Designing a minibinder against the UPF0235 protein DMG21_15615

An exposed protein surface rich in arginine poses an awkward chemical problem. Its charged groups are already well solvated, so a binder must repay the cost of displacing water with well-placed polar partners and close nonpolar contact. The site on DMG21_15615, a UPF0235 protein from an Acidobacteriota bacterium, was such a surface, with strands and loops that mixed arginines with acidic and hydrophobic residues. The structures and binding effects described here came from computation, not measurement.

The target sequence was: MTDFRIEGKNLTFWVTVKPKSSRERLSTSSSGELCLAVHAPPVEGLANQACVRLLAESLGLPKNSIAIVAGRRSRRKLIRISGNACAGALSKLKALAGEGRSNR

The starting binder, of 73 residues, was: GEEEELSAEERLEEIEIMVEYFMYKNGYSEKDEAELLRIAIKMHAKKPIKRGYSDAELDAWAAEFKEEVAKVQ

The predicted pose of the binder on its target:
């Protein structure tokens, strides 16, 4: 299960990247791990750019609010979302991780 | 069975992740990475390493590593 950590205005969480995928998507494994499937090959600059882009698109955030802060050369990457985007991003990520949506 | 051993590549991959985590938590820049990695590799020549450390385990490791870095500097 993916742990989401908030420290000040930063939200951090781990993802596992699957390069060379036929579809790009953000999803959750059966164990609750966040997975990013990207078209990009497993080349550091290309895969990392694809991850940030896919996260920005999936979460509706500016790319400059998203960074990879650890695991740049690994398929397991630590993501930071910074600034005012944190609360909205956390809610969306928890919904994707298999927590039921709150219907009101 | 035999002991659970990480390959040399797997050990280095995990050390790199832990060093990057440390750099993020302590405000180091990319220019510091090579020296920090050298220190971490030396530290783990005698200390065990596994895959998939939790955030709490990484925090504990980072505190220990901070002391090792201070000894070199």
């Amino acid at each position: 299960m993916t742990d989401f950590r908030i420290e000040g205005k930063n939200l951090t969480f781990w993802v596992t990247v699957k390069p060379k995928s036929s579809r790009e998507r953000l999803s959750t494994s059966s164990s609750g791990e966040l997975c990013l499937a990207v078209h990009a090959p497993p080349v550091e600059g290309l895969a990392n750019q694809a991850c940030v882009r896919l996260l920005a698109e999936s979460l509706g955030l500016p790319k400059n609010s998203i960074a990879i802060v650890a695991g740049r050369r690994s398929r397991r990457k630590l993501i930071r979302i910074s600034g005012n985007a944190c609360a909205g991003a956390l809610s969306k990520l928890k919904a994707l991780a298999g927590e039921g949506r709150s219907n009101r | 069975g035999e002991e659970e051993e990480l390959s040399a590549e797997e050990r280095l991959e995990e050390i790199e992740i832990m060093v990057e985590y440390f750099m993020y938590k302590n405000g180091y820049s990319e220019k510091d990475e090579a020296e920090l990695l050298r220190i971490a590799i030396k530290m783990h020549a005698k200390k065990p390493i596994k895959r998939g450390y939790s955030d709490a385990e990484l925090d504990a490791w980072a505190a220990e590593f901070k002391e090792e870095v201070a000894k070199v500097q």

In the starting model, the binder's first helix lay against the target loop from Gly71 to Ser74 and the neighboring strands. Its third helix and the preceding loop met target Arg5, Trp14 and Arg76. Each mutant was made from the best design so far, called the template, and compared with it. All changes were in the binder.

Changing glutamate 20 to lysine and tyrosine 53 to phenylalanine greatly weakened predicted binding. The mutant could not be placed reliably on the target. In the template, binder Glu20 formed a salt bridge with target Arg72 and hydrogen bonds to the backbone of Gly71 and Arg72. Lysine would bring a positive charge to that arginine, a plausible cause, although the change at 53 may have contributed.

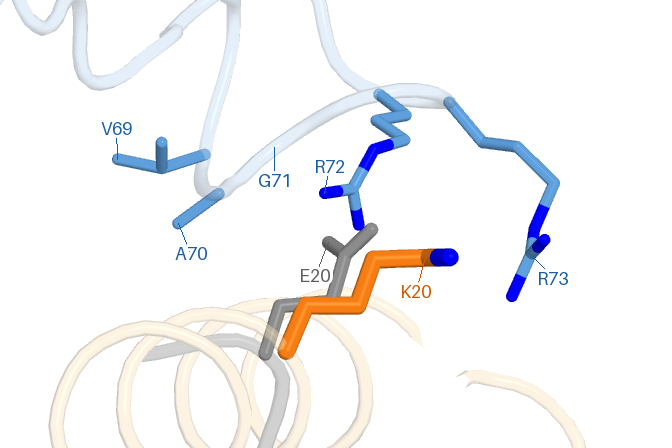
Glutamate 20 to lysine, overlaid on the earlier pose near target Gly71 and Arg72, with the old side chain gray, the new one orange and target residues blue. These views use one predicted model apiece and draw its polar contacts as dashes; the description keeps to bonds found in a majority of the models.

Modeling suggested that, upon changing glutamate 16 to tyrosine and lysine 25 to glutamate, the binder lost much of its affinity. Again, no trustworthy arrangement emerged. Binder Glu16 had paired with target Arg73, and Lys25 with target Glu7. The changes removed both pairings and probably set one acid against another at Glu7.

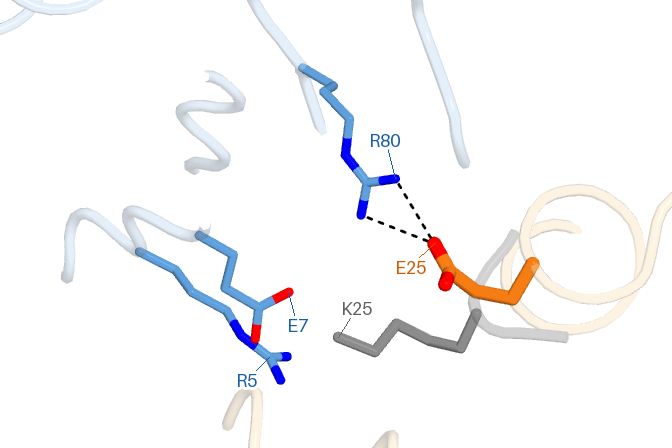
Lysine 25 to glutamate, with target Arg5, Glu7 and Arg80.

The mutant combining lysine 25 to arginine, lysine 47 to arginine and glycine 52 to alanine outperformed the template in predicted binding and replaced it. Binder Arg25 kept the salt bridge to target Glu7, while position 47 made no lasting contact. Ala52 rested against target Arg76, which glycine had only grazed. The added methyl group may have helped, but its effect was not isolated.

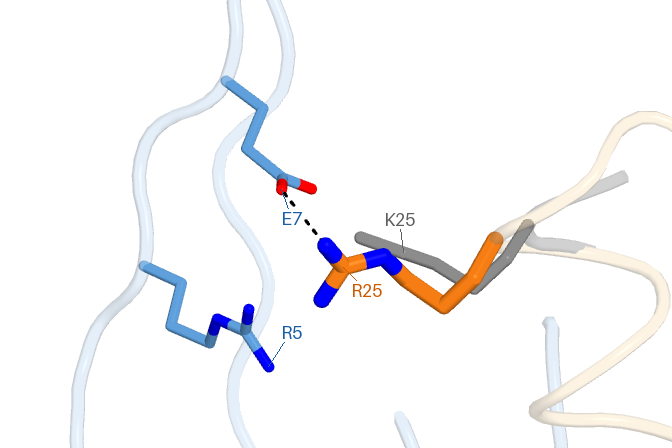
Lysine 25 to arginine, beside target Arg5 and Glu7.

Changing glutamate 16 to arginine and aspartate 55 to isoleucine strengthened predicted binding, and this mutant became the template. Binder Asp55 had hydrogen bonded to target Trp14 but sat near the like-charged Asp3. Ile55 instead nestled among target Asp3, Arg5, Thr12 and Leu78, plausibly trading repulsion for nonpolar contact. Binder Arg16 lay against target Arg73 despite their shared charge, whereas Glu16 had by then scarcely reached it. Elsewhere, the backbone of binder Tyr53 gained a hydrogen bond to Trp14, and binder Tyr21 lost one to Arg5.

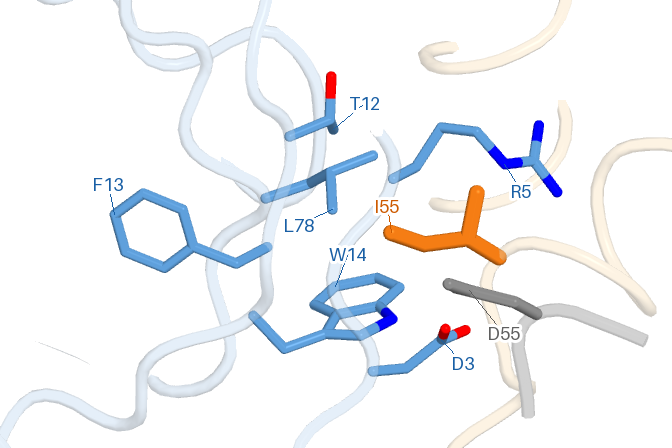
Aspartate 55 to isoleucine, among target Asp3, Arg5, Thr12, Trp14 and Leu78.

With glutamate 20 changed to leucine and leucine 58 to glutamate, the binder was predicted to lose much of its affinity. No dependable complex was obtained. Leucine could not supply the polar bonds of binder Glu20, and glutamate put a charge where binder Leu58 had covered target Trp14. Either could have been costly.

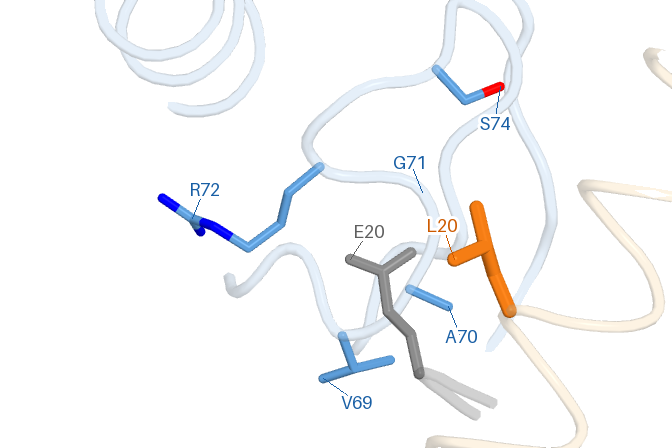
Glutamate 20 to leucine, near target Ala70, Gly71 and Arg72.

The mutant with tyrosine 53 to glutamine and isoleucine 55 to histidine underperformed the template in modeled binding. Binder His55 made hydrogen bonds to target Asp3 and Thr12 but gave up contact with Leu78. Gln53 lost the backbone bonds to target Trp14 and Arg76, although binder Ala52 picked up one to Arg76. The new polar bonds apparently did not make up for the losses.

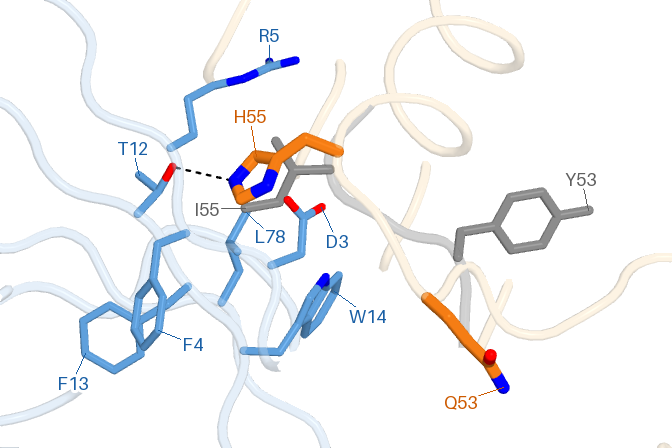
Isoleucine 55 to histidine and tyrosine 53 to glutamine, with target Asp3, Thr12, Trp14 and Leu78.

Changing arginine 25 to lysine and alanine 52 to tyrosine left predicted binding essentially unchanged, so the template stayed. Binder Lys25 preserved the salt bridge to target Glu7, and Tyr52 leaned on target Arg76 as alanine had. This suggested that position 52 had room for a ring but gained little from it.

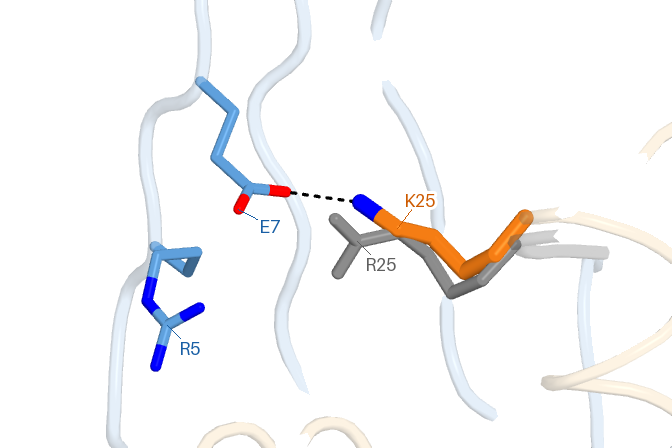
Arginine 25 to lysine, with target Arg5 and Glu7.

Modeling suggested that, upon changing arginine 25 to lysine and alanine 56 to glycine, the binder retained its affinity, and the template was kept. The salt bridge to target Glu7 survived again, and either residue at binder position 56 only brushed target Asp3 and Arg5. Either positive side chain seemed to serve at 25.

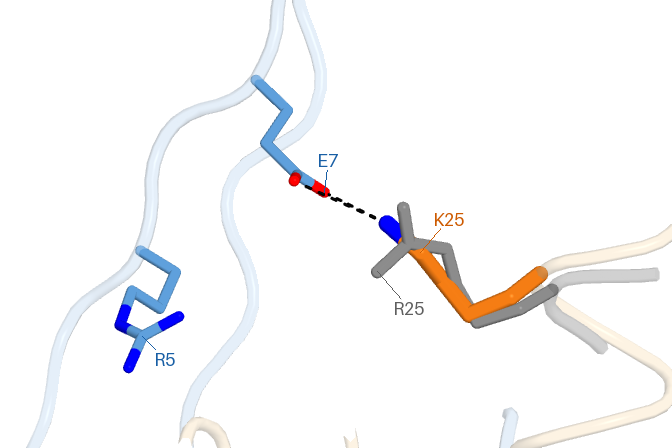
Arginine 25 to lysine, shown near target Arg5 and Glu7.

The mutant with tyrosine 24 to methionine and alanine 52 to tryptophan fell far below the template in predicted binding. Binder Tyr24 had spanned target Val69 and Arg80, whereas methionine reached only Val69. Trp52 still touched target Arg76 and added a backbone hydrogen bond to it, while binder Arg16 lost its contact with Arg73. Aromatic rings pair well with arginine, so losing Tyr24 was a likely cause, though tryptophan's bulk could not be excluded.

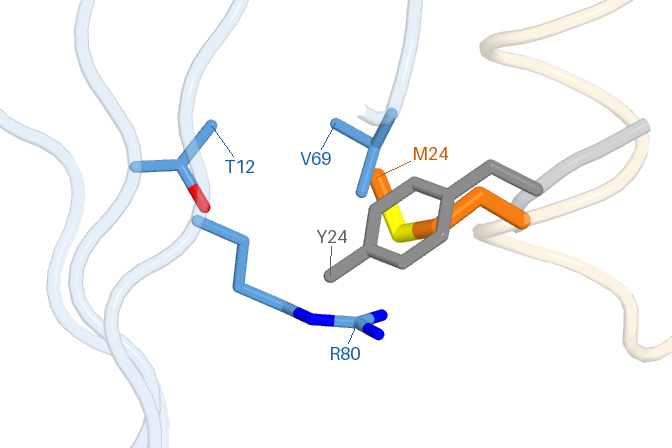
Tyrosine 24 to methionine, with target Thr12, Val69 and Arg80.

Changing glutamate 20 to valine and leucine 58 to serine sharply weakened predicted binding. Binder Val20 still touched target Ala70 but had none of the polar bonds to Gly71 and Arg72. Ser58 offered target Trp14 a hydrogen bond in place of nonpolar cover, and binder Ile55 shifted from target Leu78 to Phe13. Both ends of the interface were disturbed.

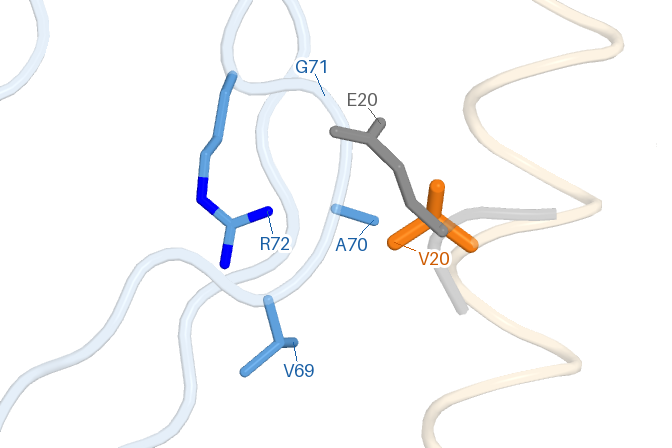
Glutamate 20 to valine, beside target Ala70, Gly71 and Arg72.

Upon changing arginine 16 to methionine and glutamate 20 to aspartate, the modeled binder lost a great deal of affinity. Binder Met16 maintained contact with target Arg73. Asp20 kept the salt bridge to target Arg72 and the bond to the Gly71 backbone, but missed the Arg72 backbone. Aspartate is one methylene shorter than glutamate, so reach may have mattered as well as charge, though Met16 was not tested alone.

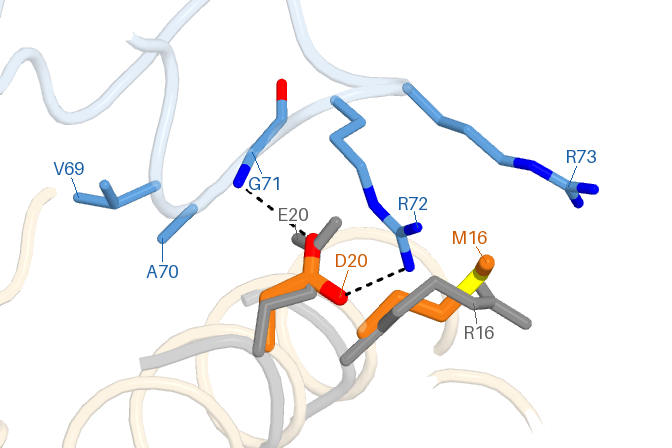
Glutamate 20 to aspartate and arginine 16 to methionine, with target Gly71, Arg72 and Arg73.

The mutant with glutamate 2 to proline and tryptophan 61 to phenylalanine surpassed the template in computed binding and took its place. Neither binder position engaged the target consistently, before or after, so the contacts did not explain the gain.

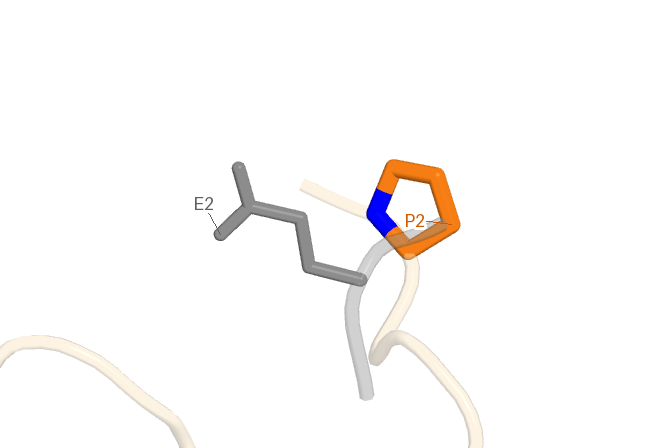
Glutamate 2 to proline, with the old binder overlaid on the new pose and no target residue near enough to draw.

Changing tyrosine 53 to valine, leucine 58 to aspartate and aspartate 59 to proline severely weakened predicted binding. The binder moved on the target, losing the backbone bonds from position 53, the contact of Leu58 with target Trp14 and the salt bridge from Asp59 to target Arg5. Proline may also have distorted the third helix. A new salt bridge from binder Glu14 to target Arg76 evidently did not compensate.

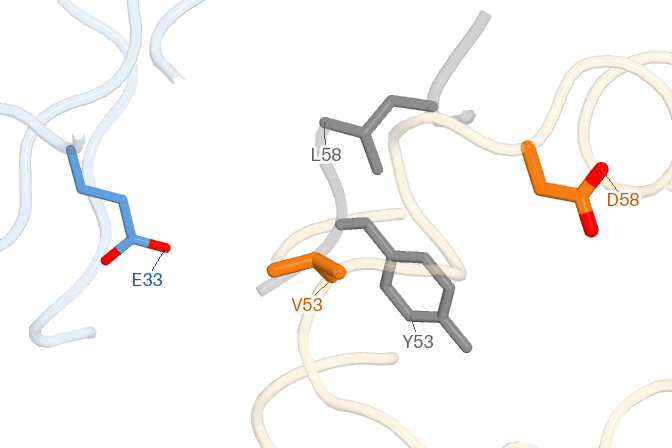
Tyrosine 53 to valine and leucine 58 to aspartate, with the old binder overlaid on the new pose and target Glu33 drawn.

Modeling suggested that, upon changing glutamate 9 to alanine and tyrosine 53 to proline, the binder lost affinity. Binder position 9 had no stable contact either way. Pro53 kept the backbone bond to target Trp14 but not the one to Arg76. Proline lacks an amide hydrogen, but the mutants with glutamine and valine here had also lost that bond, so tyrosine may have helped to position the loop.

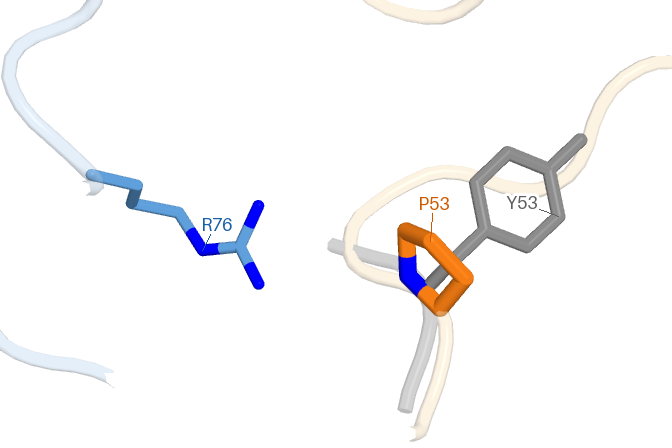
Tyrosine 53 to proline, with target Arg76.

The mutant with glutamate 13 to leucine and glutamate 33 to tryptophan paralleled the template in predicted binding and was not carried forward. Binder Leu13 touched target Arg73 where Glu13 had touched Ser74, apparently an even exchange. Binder Glu33 no longer held its starting salt bridge to Arg73, and tryptophan found no regular partner either.

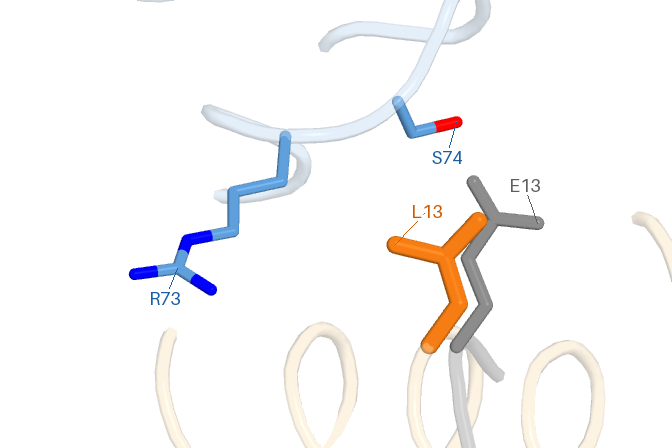
Glutamate 13 to leucine, near target Arg73 and Ser74.

Changing glutamate 20 to methionine and glutamate 33 to lysine greatly weakened predicted binding. Binder Met20 touched target Ala70 but lost the salt bridge and backbone bonds at the Gly71 and Arg72 loop. Binder position 33 stayed out of the interface and had tolerated tryptophan, so losing Glu20 was the likelier cause, although the added positive charge could have contributed.

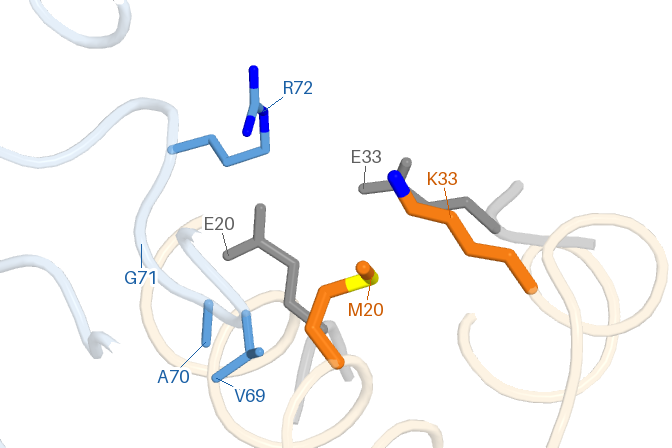
Glutamate 20 to methionine and glutamate 33 to lysine, with target Ala70, Gly71 and Arg72.

The best design overall was the template established by glutamate 2 to proline and tryptophan 61 to phenylalanine. It also carried Arg16, Arg25, Arg47, Ala52 and Ile55. Its interface was modeled with confidence, and its predicted binding was far better than that of the starting binder.

Its sequence was: GPEEELSAEERLEEIRIMVEYFMYRNGYSEKDEAELLRIAIKMHAKRPIKRAYSIAELDAFAAEFKEEVAKVQ

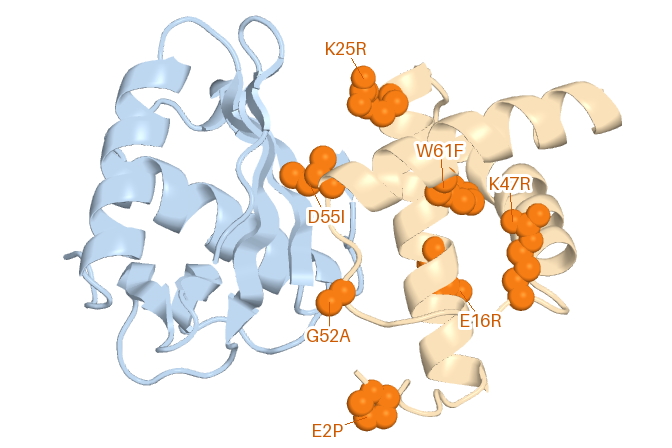
The final complex, with the target pale blue, the binder pale orange and side chains that differ from the start as orange spheres.

The predictions most consistently favored glutamate at binder position 20, where it could reach both the charge of target Arg72 and the loop backbone. Every replacement fared far worse, though each came with another change. They also favored tyrosine at 24 across target Val69 and Arg80, lysine or arginine at 25 facing target Glu7, and tyrosine at 53 with its backbone bonded to target Trp14 and Arg76.

On the third helix, the predictions favored nonpolar side chains, with isoleucine at 55 reaching target Leu78 and leucine at 58 covering Trp14, alongside aspartate at 59 paired with Arg5. Binder positions 13, 52 and 56 allowed some variety. The changes to avoid, judging from these combined mutants, were a shorter, neutral or positive side chain at 20, loss of the ring at 24, an acid at 25, polar residues at 55 or 58, and proline at 53 or 59.